The target is an HD domain-containing protein from Bacteroidota, possibly just one domain of it.

Target sequence: MMFEEHYKEVLSGLKIDPAIQEKYWKAIRREYSKNNRYYHNVTHLENLIAELLPIKDSILNWPVVILSIAYHDIVYSTLKSNNEEKSAVYALRCLRQLGVNSSIREKCAEQILATKGHIVSPDIDTNYFIDADLAILGAPSEGYRNYAISIRKEYKFYPDIMYVPGRKKVLTHFLTMPRIFKTNFFYEKYEVAARINMKDELDRFTI

Starting binder: GAEELLIEAFMAAQQFVTEFVDNVADYIIRKSDDSDDDDDDDDVDELIDDLEEIEQGIMQFLEQFFLALLKVLQ

All structures and binding outcomes here are computed, and none has been measured.

## Trial 1: Positions 18, 56 and 59

Briefly, what does the binder edit set T18M+Q56W+M59V do to binding?

Prediction: It impairs it, so the starting design stays the reference, the design each trial builds on.

Originally, T18 on the binder's first helix rests against target K80. On the second helix, Q56 and M59 meet target F157, and M59 also reaches target L79. The variant cannot be placed reliably, so its contacts are unknown. Tryptophan may crowd this patch, or the shorter valine may leave a gap.

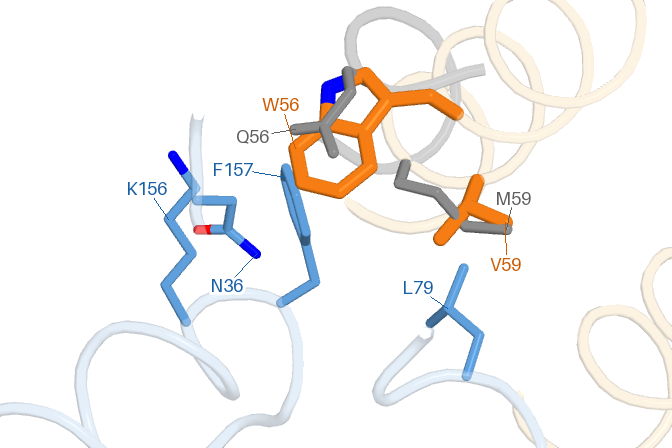
Q56W and M59V near target L79, K156 and F157, with old side chains gray, new ones orange and target residues blue. Each close-up shows one of several predicted models, with close polar atoms joined by dashes; a bond that most other predictions lack is treated as absent in the text.

## Trial 2: Positions 10, 36 and 45

True or false: F10Y+D36G+D45A binds less tightly than the reference.

Prediction: False; it binds far more tightly and becomes the reference.

F10 lies against target M162. Tyrosine keeps that contact and adds a hydrogen bond to the backbone of target F157, a plausible benefit of its hydroxyl. A45 gives up a salt bridge with target R30, while loop position 36 has no lasting contact either way. No edit is tested alone.

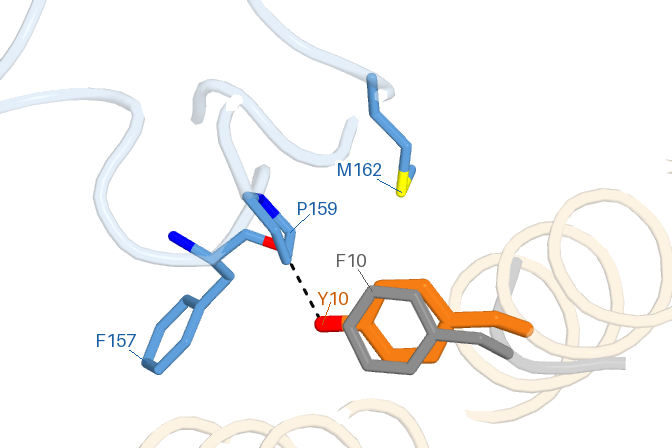
F10Y beside target F157, P159 and M162.

## Trial 3: Positions 3, 10, 22 and 45

Would you regret ordering E3K+Y10A+D22N+A45R?

Prediction: Probably; binding gets much worse, and the reference stands.

No dependable pose emerges, so we can only reason from the old contacts. A10 lacks tyrosine's ring and hydroxyl, N22 lacks the charge that paired with target K80, and R45 puts a positive charge where alanine grazed target R30. K3 replaces a contact with target I161. Any of these could contribute.

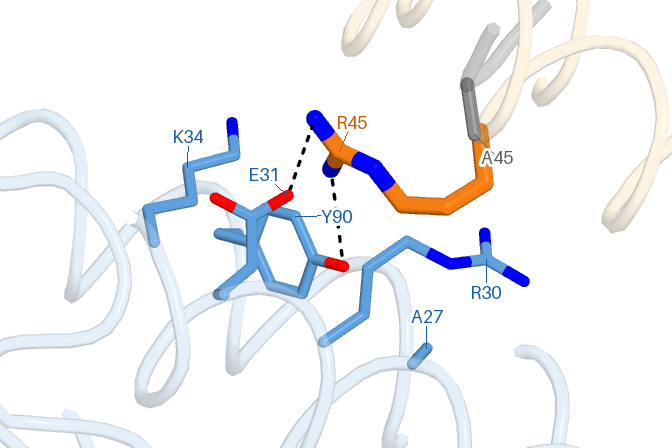
A45R near target R30, E31 and K34.

## Trial 4: Positions 10, 45 and 63

Would Y10W+A45E+E63D hurt how this binder sticks?

Prediction: Yes, it should hurt, and the edits are dropped.

W10 contacts target P159 and M162 but loses the backbone hydrogen bond, and binder F66 loses its contact with target P159. E45 gains a salt bridge to target R30, yet sits near the like-charged target E31. D63 still meets target F157. The new bridge apparently cannot offset the other changes.

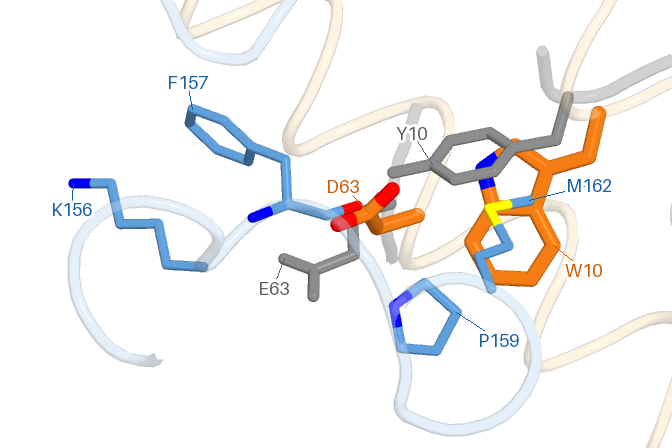
Y10W and E63D near target F157, P159 and M162.

## Trial 5: Positions 3, 38, 46 and 52

In short, how does E3L+D38N+E46V+E52H affect binding?

Prediction: It has no real effect, so the reference is unchanged.

L3 touches target I161 as glutamate did. H52 loses a salt bridge with target K34 but also escapes repulsion from target E31, and these may cancel. N38 gives up only a faint contact with target K23, and position 46 makes no stable contact in either design.

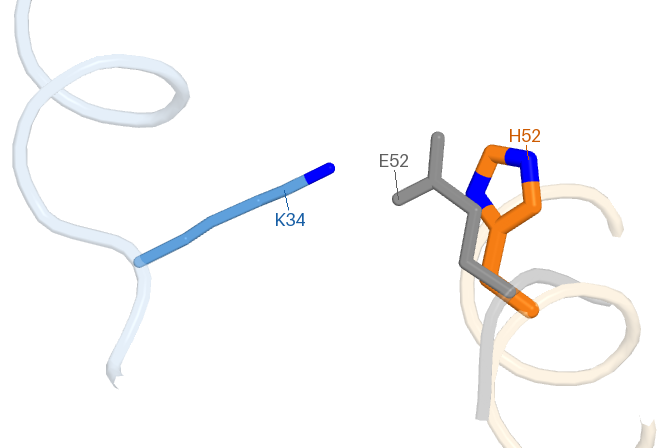
E52H beside target K34.

## Trial 6: Positions 10, 11, 49 and 66

True or false: Y10W+M11L+D49N+F66D binds less tightly than the reference.

Prediction: True, far less tightly, and it is discarded.

The variant's position on the target is uncertain. In the reference, Y10, M11 and F66 all lean on target M162, with F66 also covering target P159. Putting a charged aspartate on this nonpolar patch is probably costly. W10 again removes the hydroxyl, and N49 removes the charge that paired with target K34.

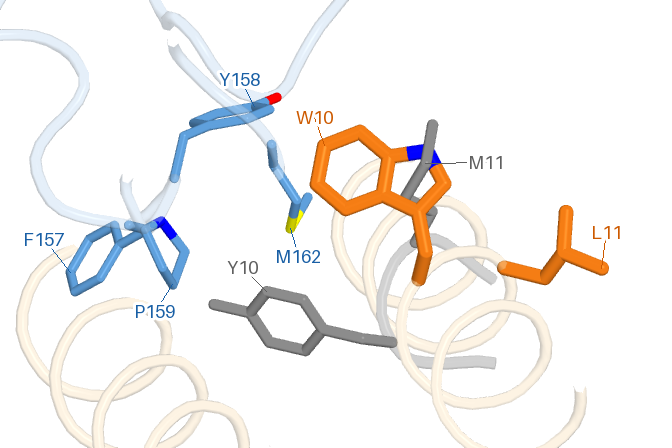
Y10W and M11L near target F157, Y158, P159 and M162, with the variant laid onto the reference's pose.

## Trial 7: Positions 3, 45, 46 and 56

Is E3I+A45N+E46D+Q56D an order you would regret?

Prediction: No, it improves binding, and all four edits carry forward.

D56 keeps glutamine's contact with target F157 and adds a salt bridge to target K156. N45 settles against target R30, with a backbone hydrogen bond. I3 only brushes target I161, and D46 has no steady partner. Elsewhere, binder D22 gains a bridge to target K86, D49 loses one to target K34, and both D49 and E52 escape target E31. Better charge matching may explain the gain.

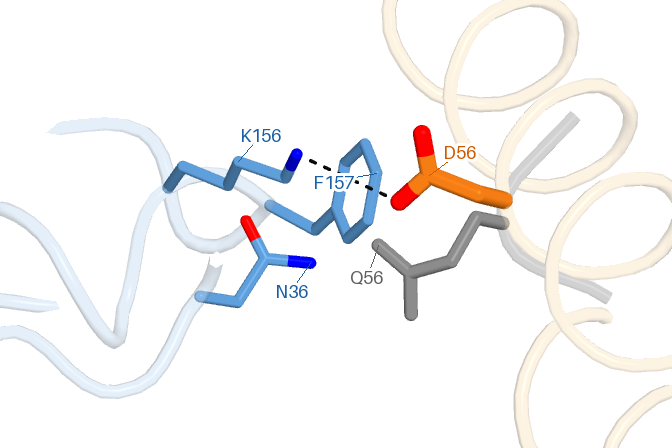
Q56D near target N36, K156 and F157.

## Trial 8: Positions 45, 52, 56 and 74

Would N45D+E52D+D56P+Q74L weaken the binder's hold?

Prediction: Yes, greatly, so none of these edits is kept.

P56 loses the bridge to target K156 and most of the contact with target F157. Proline also lacks the backbone NH that a helix needs, so it may distort the second helix. D45 lets go of target R30, D52 keeps its bridge to target K34 without the packing, and L74 loses a glancing contact with target I161.

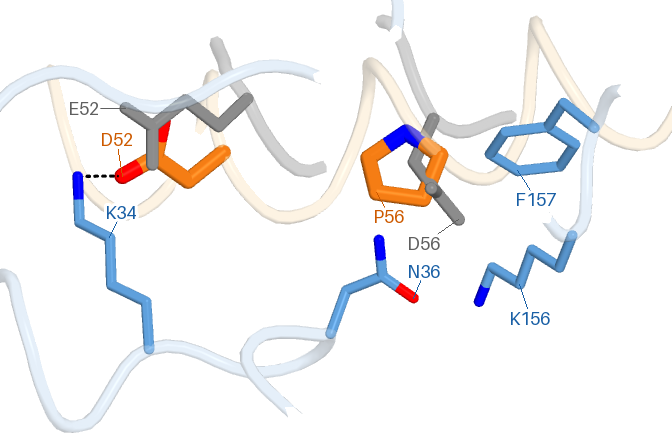
D56P and E52D near target K34, K156 and F157.

## Trial 9: Positions 7, 42, 45 and 63

Briefly: I7V+D42E+N45A+E63L and binding?

Prediction: It improves, making this the new reference.

E63 met only target F157, whereas L63 also reaches target P159, and leucine plausibly suits those nonpolar rings better. V7 retains contact with target I161 and M162. E42 and A45 merely graze target R30, so asparagine's hydrogen bond is gone, but binder D46 now pairs with that arginine and D49 with target K34.

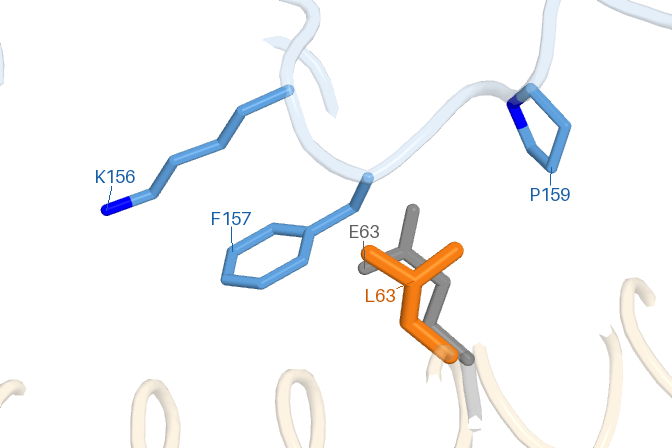
E63L beside target K156, F157 and P159.

## Trial 10: Positions 7, 11, 22 and 49

True or false: V7F+M11A+D22E+D49S binds less tightly than the reference.

Prediction: True, it binds less tightly, and the reference holds.

A11 no longer reaches target M162. S49 forfeits salt bridges with target R30 and K34, though it avoids target E31. Those lost contacts are the likelier causes, since F7 still meets target I161 and M162, and E22 still pairs with target K80 and K86.

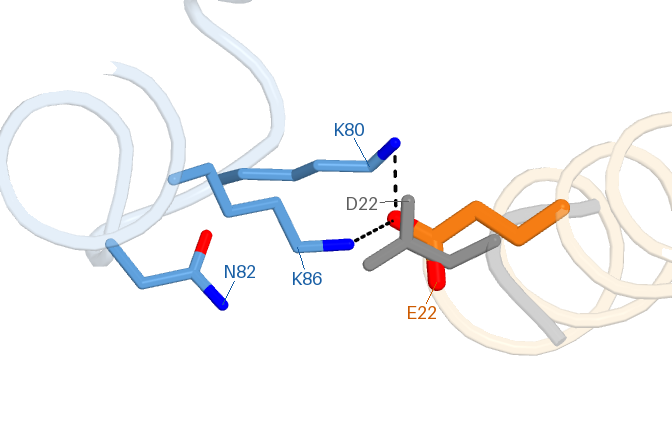
D22E near target K80, N82 and K86.

## Trial 11: Positions 9, 20, 22 and 55

Would you be sorry to have ordered A9I+F20T+D22E+E55Q?

Prediction: Not really; binding is about the same, and the reference stays.

Positions 9 and 20 have no lasting target contact. E22 keeps the bridge to target K86 but loses target K80, while Q55 moves from grazing that lysine to resting on target L79. Binder Q14 trades its hydrogen bond with target F157 for one with target Y158, and D56 loses its bridge. Gains and losses seem to balance.

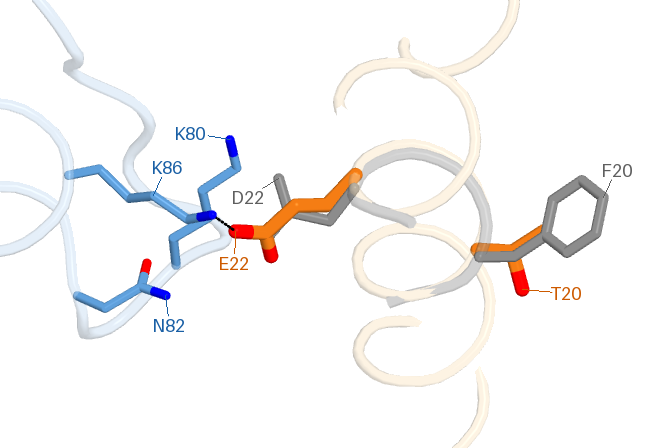
D22E and F20T, shown with target K80, N82 and K86.

## Trial 12: Positions 14, 43, 51 and 68

Would Q14K+D43L+L51I+A68V hurt binding?

Prediction: No, it likely has no real effect, and it is not carried forward.

Q14 bonds to the backbone of target F157. K14 instead bonds to target Y158 and the backbone of target L79, lying against both, which suggests that either long polar side chain can serve. The other edited positions lack steady contacts, and binder D56 again loses its bridge to target K156.

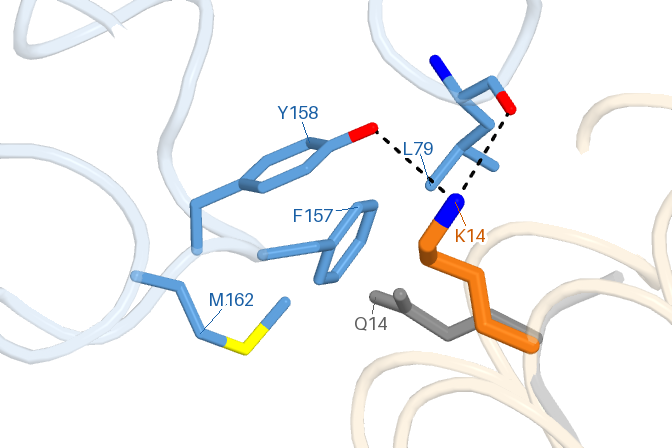
Q14K among target L79, F157, Y158 and M162.

## Trial 13: Positions 19, 29 and 70

What does E19D+I29T+L70Y do to binding?

Prediction: Little, so the reference remains.

Y70 reaches target I161, which leucine did not, but binder L67 slips off target P159 and D22 packs less against target K80. These may offset each other. T29 loses only a faint contact with target R93, and position 19 has no steady contact.

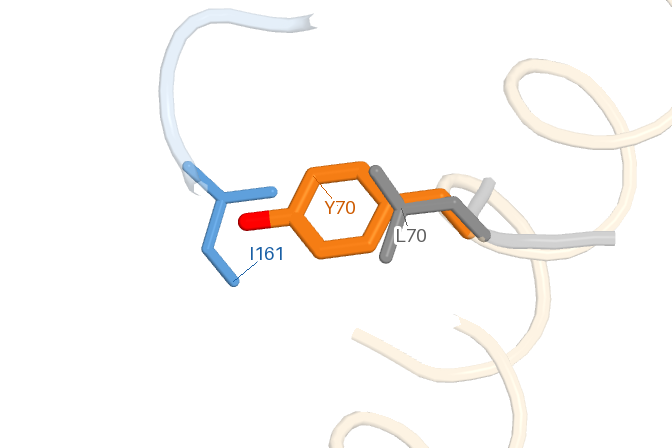
L70Y beside target I161.

## Trial 14: Positions 41, 45 and 55

True or false: D41N+A45M+E55D binds less tightly than the reference.

Prediction: True, its binding is weaker, and it is set aside.

Neutral N41 loses the salt bridge with target K23, a plausible cost. M45 adds bulk yet only skims target R30, as alanine did. The shorter D55 loses a slight contact with target K80.

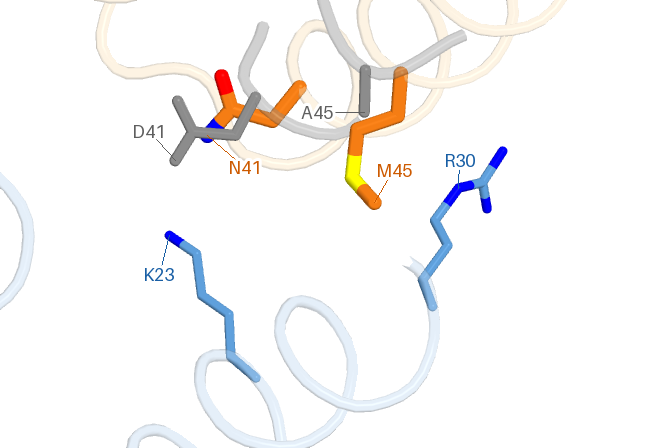
A45M and D41N near target K23 and R30.

## Trial 15: Positions 14, 18 and 56

Would ordering Q14I+T18W+D56L bring regret?

Prediction: Probably; binding gets far worse, and the reference is retained.

I14 touches target L79, but its side chain cannot hydrogen bond. L56 keeps target F157 and loses the bridge to target K156. W18 spreads from target L79 onto S77 and K80, while binder M59 loses target L79 and D49 loses its bridge to target K34. The large ring may displace the binder, so extra contacts need not mean a better fit.

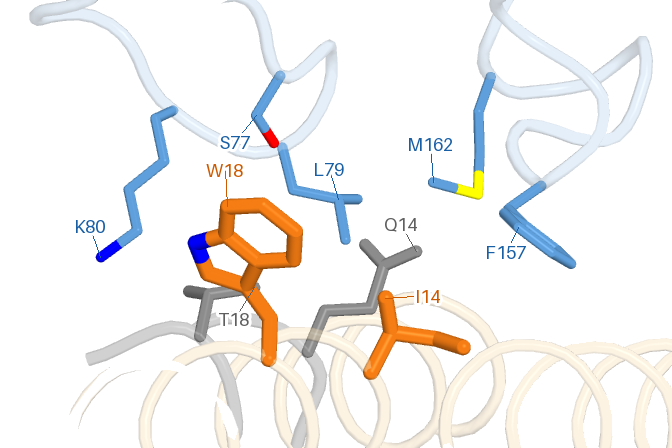
T18W and Q14I near target S77, L79, K80 and F157.

## Trial 16: Positions 18, 22, 55 and 70

Would T18A+D22E+E55Q+L70Y hurt the binder's grip?

Prediction: No, it should help, and it becomes the reference.

A18 meets target K80 as well as L79. E22 keeps both bridges, lies against target K80 and K86, and adds a hydrogen bond to target N82. Q55 reaches target L79, Y70 reaches target I161, and binder Q14 adds a bond to target Y158, although D56 loses its bridge.

All but T18A appeared in earlier variants that brought no predicted gain. The small alanine may let its neighbors settle closer, but it is never tested alone.

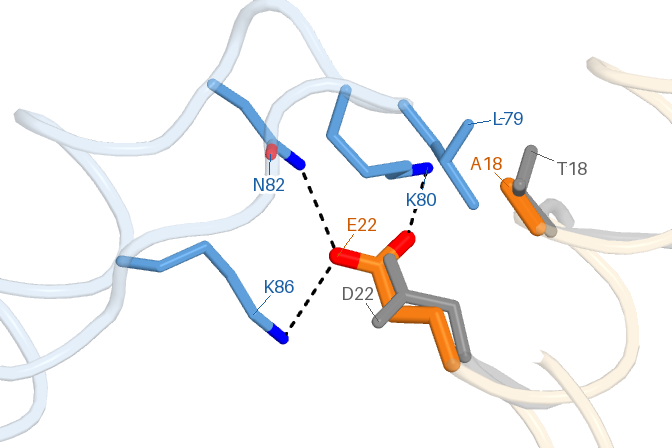
D22E and T18A near target L79, K80, N82 and K86.

## What the predictions favor

The best design comes from trial 16 and is predicted to bind far better than the start, with a confidently modelled interface.

Final binder: GAIELLVEAYMAAQQFVAEFVENVADYIIRKSDDSGDDDDDEDVADLIDDLEEIQDGIMQFLLQFFLALYKVLQ

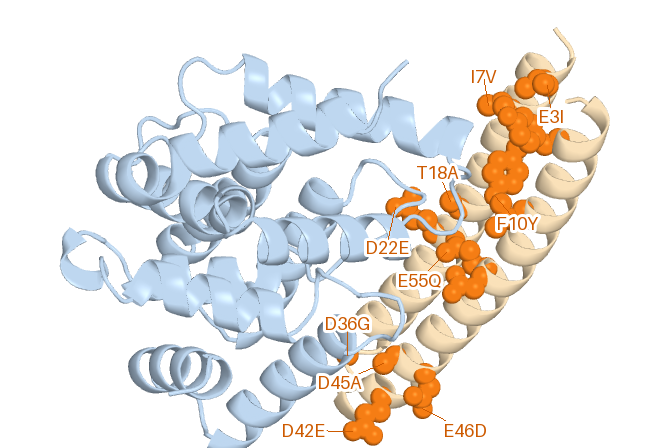
The whole final complex, with the target pale blue, the binder pale orange and side chains that differ from the start as orange spheres.

The predictions favor nonpolar cover for target L79, F157, P159, I161 and M162, supplied by binder V7, M11, M59, L63, F66 and Y70. They favor tyrosine at binder position 10, which both packs and bonds to the target backbone, and a long hydrogen-bonding side chain at 14.

Around this core, they favor binder acids facing the target's basic residues: 22 and 26 toward target K80 and K86, 38 and 41 toward K23, and 46, 49 and 52 toward R30 and K34. Binder positions 18 and 45 do best small and neutral. Aspartate suits 56, although its salt bridge appears dispensable.

Since edits always come in groups, the warnings are inferences: avoid bulk at binder position 18, proline or large nonpolar residues at 56, charge at 45 or 66, and the loss of Y10 or M11.